A glutamate on one of the target's helices stood out in this site, because a loop of the starting nanobody met it with polar and nonpolar side chains alike. The target was a molecular chaperone of the TorD family from Anaerolineae. Every structure was computed, and each effect reflects a model's rating of the predicted interface rather than a measurement.

Target sequence: MEDELTRAEVSEILESRAASYSFLSRAYRQEVSVEFLEGLVEELAKAPEEDAESKGHRLLRDYARRIAQADMAKVETDLSAEYASLFLNASSKTVHPFESVYTSTDRLLMQEARDQVVAEYRQEGLARIGEFKEPEDHIAIELEYMAYLCQKAAEGLAAGDLAAATGYLQKQQAFLEKHLLVWIPTFSQDLAKVATSDFFRGIARLTEEHLAMEKETIAELLEAVKEL

Starting nanobody sequence: QVQLVQSGGGLVQAGGSLRLSCAASVRIFGINSVGWYRQAPGKQRELVADILSGVFTRYADSGKGRFTISRDNAKNTVYLQMNRLKPEDTAVYYCHAKSTQFGPTEAWGQGTQVTVSS

In silico complex, binder last:
């Protein structure tokens, strides 16, 4: 029998997952800034290569290394143009980052997916900030909701409220199955096909890779919390 | 290292309004959470309102409908507008920022006294 996860290890996994969801959410939420790029370089350009490193991580690390000495304003401009081409322009190359586009594009059920996520957010006391003008089923908002659920599970665990921690893990499991896995793997594959920079190719691969592991990870965390 | 500098606050009559400000010494808008907590004498510090990664707002029940959190990215500043203040809102209010994007960091403002007289 492998060692069981400790409370500290469960907390570390939740924090790491929250950070991953928030990072991916930011990459989809708006154009990256010089500040974001400087952070990317700081975090990734000096990171060592690892044998089991995922394709998405390798793409982003190699990209961060290439831009480390580049003109960041030029990089920002180029990535902003790609962002607009990928997500904002109405063209055959546009990848639409909305659940409703993938789950009900040929039917009015499109509104149902959005209404479902709005209802979920409201139950948690969350509202979309007015400055973010995209519908609530945009990939950035759905990914950020998972980051929030991870943080709430960690808060419950830190308070010794294992029922709350379990409840928020169960919400993660349900939201993953109902609202993330139904479309984001397909979206990520579409994005990887049309992206021109290794930044957006890396983001696409990381998104796919991260979600591919989540079903098993959440199940392990649920078991671990039961034994705390 | 993020430093948060608060302003605003003071004494106000019940039913009045105040606006609290929190300015960051460095960029705060790559931060996972920024917002406001409060602590009344003898009580634990509690959430008032926050902005999660620029996509969600969250409000504690005690101020819901009366308090509004907002931000000005150009000024690296977060605001708490408090309307229809009650004596129960009397507390020290703290600005708080947390980031998990590039490793965990956390910062608190110095605290601003808000006193609501009956």

Numbering runs sequentially along each chain and follows no antibody scheme. The glutamate was the target's E144. The binder's CDR2 loop lay against it and the neighboring target loop, while CDR3 reached the target's helices around A19 and L40. Each trial was compared with the current lead, initially the starting nanobody.

## Trial 1: L52P

Changing L to P at position 52, in CDR2, left predicted binding unchanged. Proline rested against the target's Y148, as leucine had. Hydrogen bonds from the binder's N32 to the target's S22 and from the binder's S53 to the target's E144 disappeared without evident cost. The mutation was not kept.

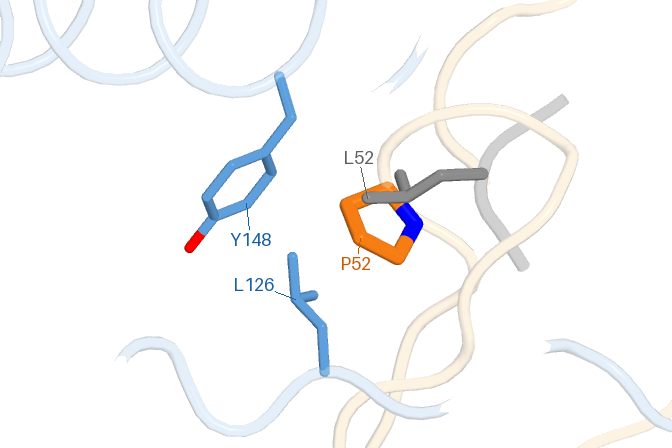
L to P at position 52 beside target L126 and Y148, with the old side chain gray, the new one orange and target residues blue. The close-ups each come from a single predicted structure, whose polar contacts are dashed; a bond that most other predictions lack is treated as absent in the text.

## Trial 2: S53P

The mutation S to P at position 53, also in CDR2, was expected to hurt. Serine had hydrogen-bonded to the target's E144 and, through its backbone, to the target's R29. With proline, the model could not place the binder reliably. Proline's ring restricts the backbone and may have prevented the shape this turn needed, so serine stayed.

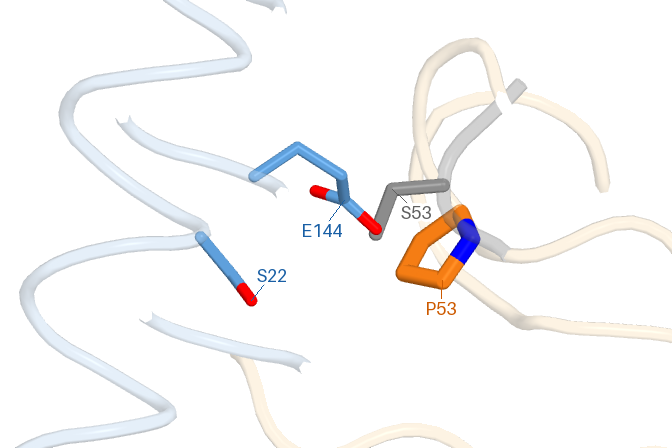
S to P at position 53, with target S22 and E144.

## Trial 3: F102W

With F to W at position 102, in CDR3, the design scored about the same. Phenylalanine had packed against the target's G39, L40 and E43, whereas tryptophan lay against F23, L40 and E43. This largely nonpolar patch apparently accepted either aromatic ring, and phenylalanine was retained.

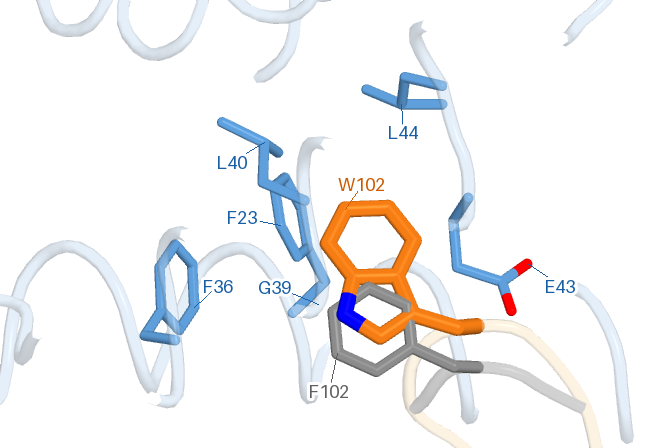
F to W at position 102, among target F23, F36, G39, L40, E43 and L44.

## Trial 4: G103K

Predicted binding was improved by G to K at position 103, in CDR3. Glycine had made no consistent contact, and lysine only grazed the target's E43. A positive charge may suit this acidic stretch of helix, but so faint a contact did not fully explain the gain. This design became the current lead.

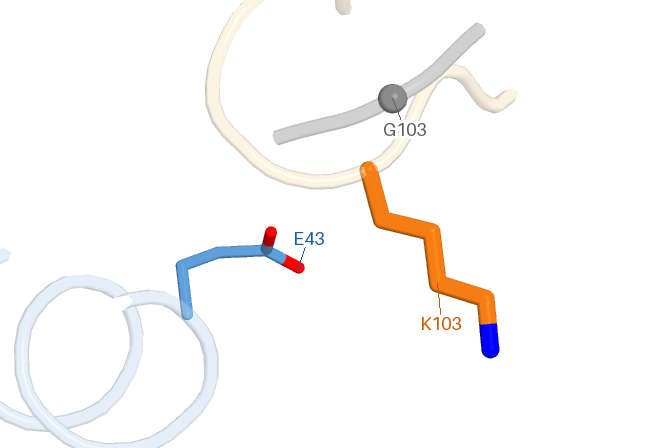
G to K at position 103, near target E43.

## Trial 5: G30K

Replacing G with K at position 30, in CDR1, made no difference to predicted binding. Glycine had no lasting contact with the target, and lysine merely brushed its R29. Two positive side chains offer each other little attraction, and these hardly met. The current lead stood.

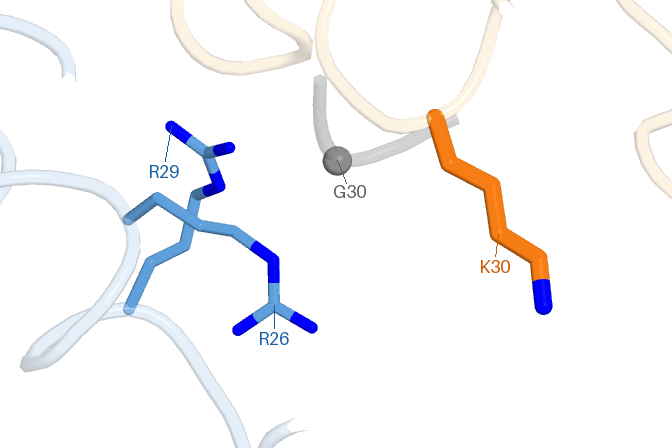
G to K at position 30, near target R26 and R29.

## Trial 6: Q101A

Q to A at position 101, in CDR3, was predicted to weaken binding. Glutamine had lain against the target's R26, while alanine only just reached the target's A19. A methyl group was probably too short to fill the space that glutamine had occupied, and the mutation was dropped.

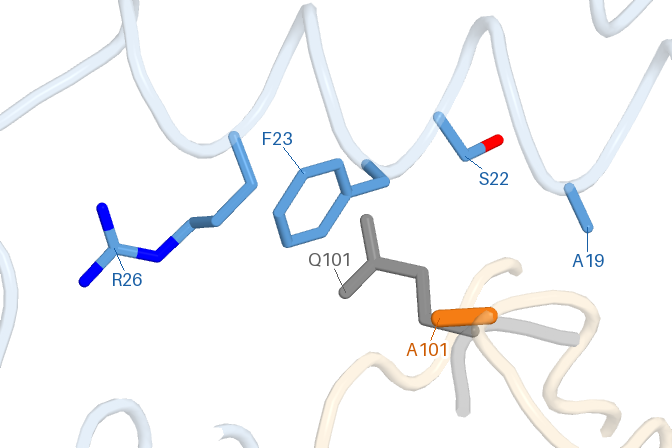
Q to A at position 101, with target A19, S22, F23 and R26.

## Trial 7: L52R

The variant with L to R at position 52 was inferior by the score. Arginine preserved leucine's packing on the target's Y148 and added a hydrogen bond to the target's Q151. Elsewhere, the binder's R58 gained contact with Y148, and its K103 formed a salt bridge with the target's E42.

These added contacts did not explain the decline. One possibility was that a positive charge was unwelcome near the binder's R58 and the target's K152, a problem neither leucine nor proline would pose. Leucine remained.

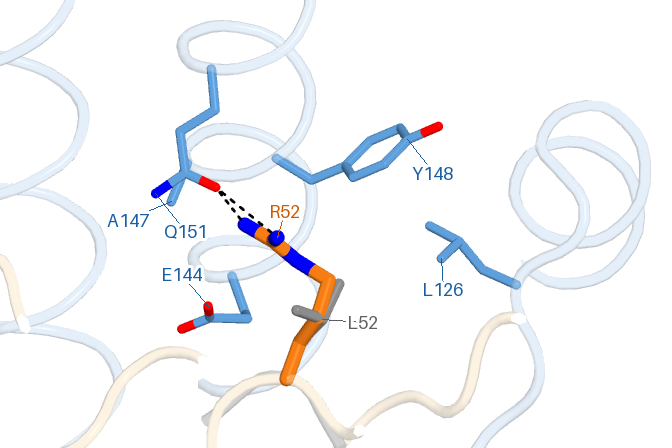
L to R at position 52, with target L126, E144, A147, Y148 and Q151.

## Trial 8: F56N

After F to N at position 56, in CDR2, the nanobody was far less likely to bind, by the model. Phenylalanine had nestled among the target's Y121, L126, I141, E144 and Y145, and the asparagine variant had no trustworthy pose. A small polar amide presumably could not replace a nonpolar ring in this mostly hydrophobic pocket. The mutation was discarded.

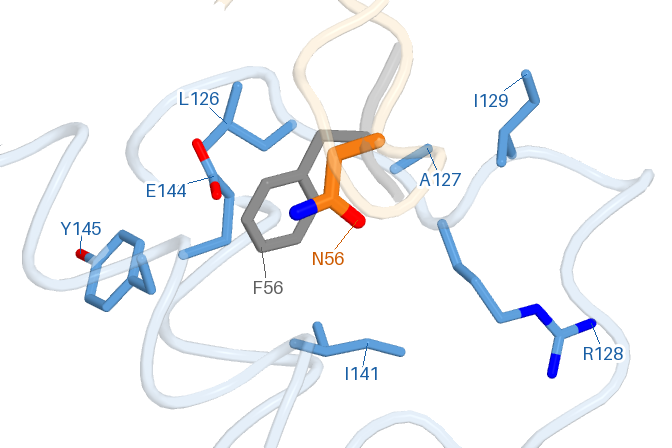
F to N at position 56, with the variant laid onto the earlier design's pose beside target L126, A127, R128, I129, I141, E144 and Y145.

## Trial 9: F56Y

F to Y at position 56 sharply reduced predicted binding. Again the model found no dependable placement, although tyrosine differs from phenylalanine by just a hydroxyl group. The pocket between the target's Y121, L126 and I141 may have lacked room or a hydrogen-bonding partner for that group. Both substitutions thus pointed to a need for a well-fitted, nonpolar side chain, and phenylalanine stayed.

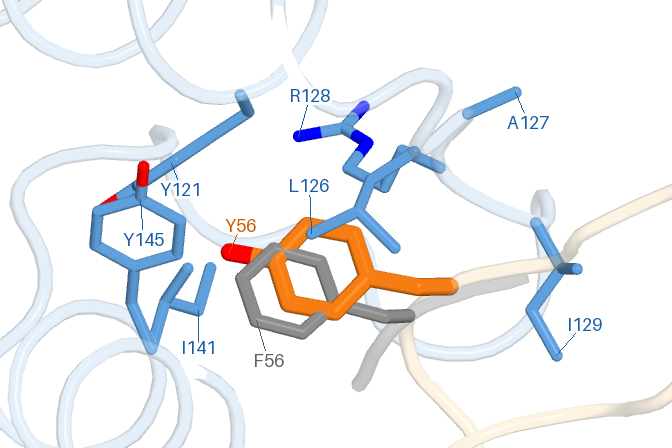
F to Y at position 56, with target Y121, L126, A127, R128, I129, I141 and Y145.

## Trial 10: F102I

Exchanging F for I at position 102 was expected to hurt binding. In the current lead, phenylalanine covered the target's F23, F36, G39, L40 and E43. Isoleucine packed on F23 and L44 and made a backbone hydrogen bond to E43. The binder's I31 and P104 also gained contacts with the target's R26 and A19, respectively.

Since tryptophan had been tolerated, this patch seemed to prefer a broad aromatic face to a smaller branched chain. The current lead was unaltered.

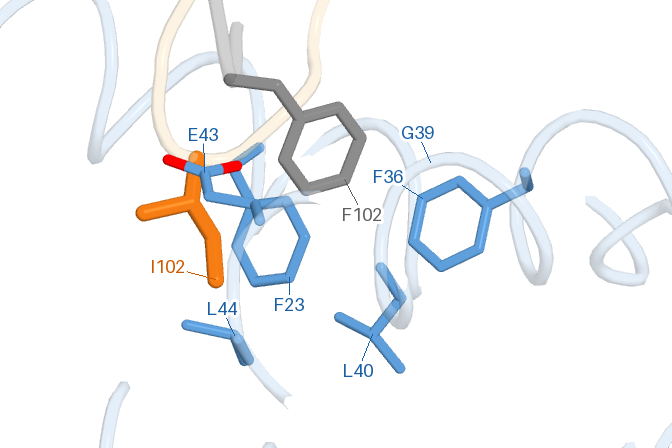
F to I at position 102, among target F23, F36, G39, L40, E43 and L44.

## Trial 11: S53G

S to G at position 53 was predicted to strengthen binding. Glycine kept the backbone hydrogen bond to the target's R29 but gave up serine's packing and hydrogen bond with the target's E144. Lost contacts could not account for a gain. Glycine may instead have let the turn relax, which would also fit the poor result with rigid proline. The variant became the current lead.

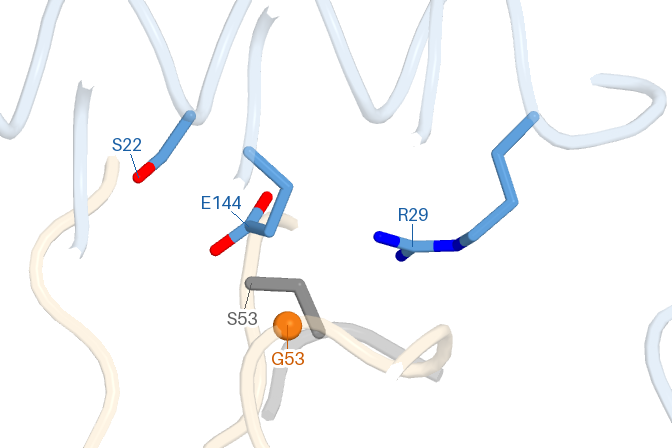
S to G at position 53, with target S22, R29 and E144.

## Trial 12: V55T

Predicted binding was reduced by V to T at position 55, in CDR2. Valine had packed against the target's R29, F132, I141 and E144. Threonine kept the last two contacts and the backbone hydrogen bond to the target's I129, but lost R29 and F132. The binder's G30 gained a backbone hydrogen bond to the target's R29, while the binder's R27 lost its packing and salt bridge with the target's E35.

Threonine resembles valine with a hydroxyl in place of a methyl, so polarity was the likely problem. Valine was kept.

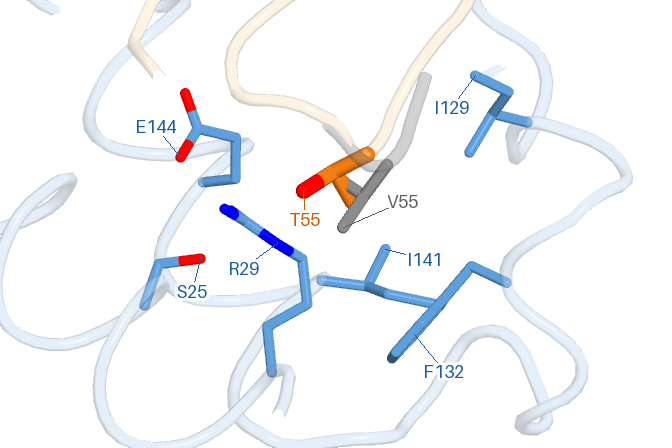
V to T at position 55, with target S25, R29, I129, F132, I141 and E144.

## Trial 13: K103G

Reverting K to G at position 103 left predicted binding essentially unchanged. Lysine's salt bridge with the target's E42, present in the current lead, vanished. So did the salt bridge from the binder's R27 to the target's E35 and the contact of the binder's F102 with the target's F36. Lysine's earlier benefit may therefore have depended on the rest of the design. It was nevertheless carried forward, as the reversion brought no gain.

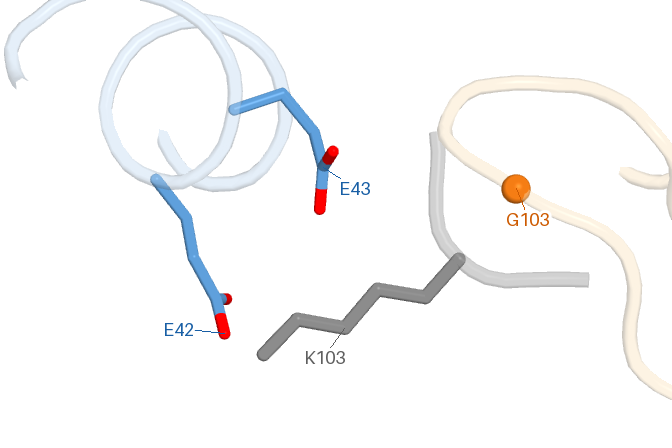
K to G at position 103, near target E42 and E43.

## Trial 14: T100I

T to I at position 100, in CDR3, gave a design superior by the score. Threonine had scarcely reached the target's A19, whereas isoleucine packed against A18, A19 and S22. The binder's N32 gained a hydrogen bond to the target's E144, and its Q101 packed on and hydrogen-bonded to S22, though its F102 lost touch with the target's F36.

Small side chains leave a shallow surface on a helix, which the larger, nonpolar isoleucine probably covered better. This became the current lead.

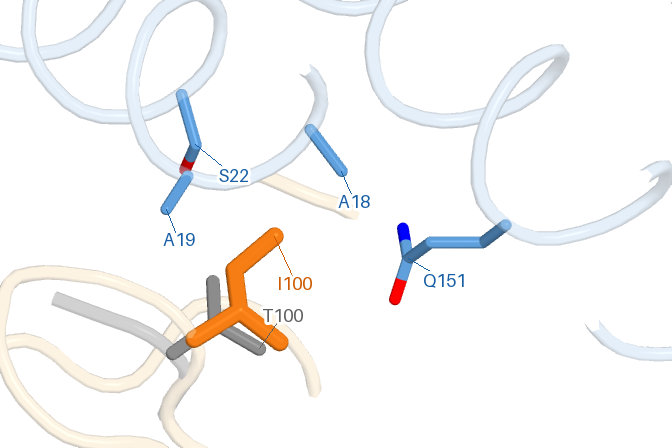
T to I at position 100, with target A18, A19, S22 and Q151.

## Trial 15: G54R

With G to R at position 54, in CDR2, the design was less likely to bind, by the model. Glycine had lightly touched the target's R29 and I129. Arginine pressed against R29, bringing two positive charges together. Repulsion or lost backbone freedom may have outweighed the added packing, and glycine remained.

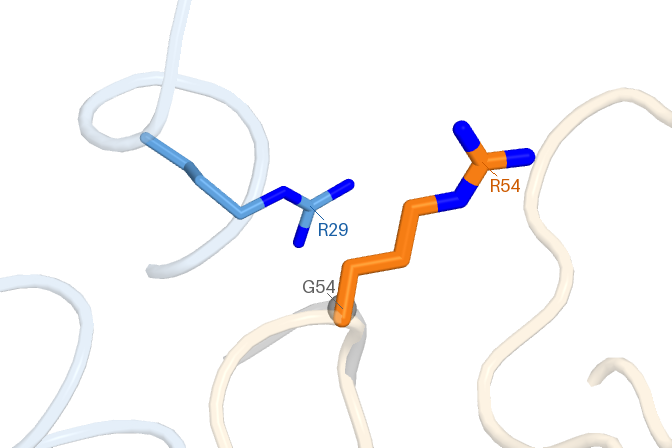
G to R at position 54, beside target R29.

## The resulting design

The best design came from trial 14 and carried S to G at position 53, T to I at position 100 and G to K at position 103. Its predicted binding was much improved over the start, and the model was confident in its interface.

Final sequence: QVQLVQSGGGLVQAGGSLRLSCAASVRIFGINSVGWYRQAPGKQRELVADILGGVFTRYADSGKGRFTISRDNAKNTVYLQMNRLKPEDTAVYYCHAKSIQFKPTEAWGQGTQVTVSS

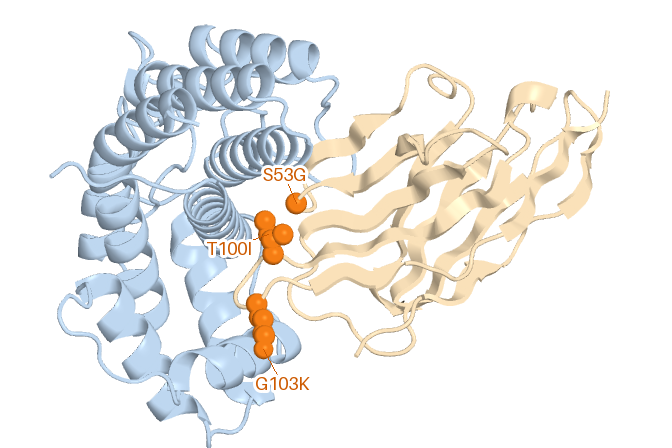
The whole final complex, with the target pale blue, the binder pale orange and the side chains that differ from the start as orange spheres.

## What the target wanted

The predictions favored a close, nonpolar fit in CDR2: phenylalanine at position 56 in the pocket by the target's Y121, L126 and I141, and valine at 55 against the target's F132 and I141. Backbone hydrogen bonds from the binder's V55 and T57 tied this loop to the target's I129 and A127. Glycine was preferred at positions 53 and 54, and leucine or proline served at 52 against the target's Y148.

In CDR3, the model favored isoleucine at position 100 over the target's A18 and A19, glutamine rather than alanine at 101, and an aromatic ring at 102 against the target's F23 and L40. Lysine at 103 helped once but later appeared dispensable.

The predictions argued against polar groups at binder positions 55 and 56, proline at 53, arginine at 52 or 54, and smaller side chains at 101 or 102. Well-fitted nonpolar packing was a better guide to the predicted outcome than added hydrogen bonds or salt bridges.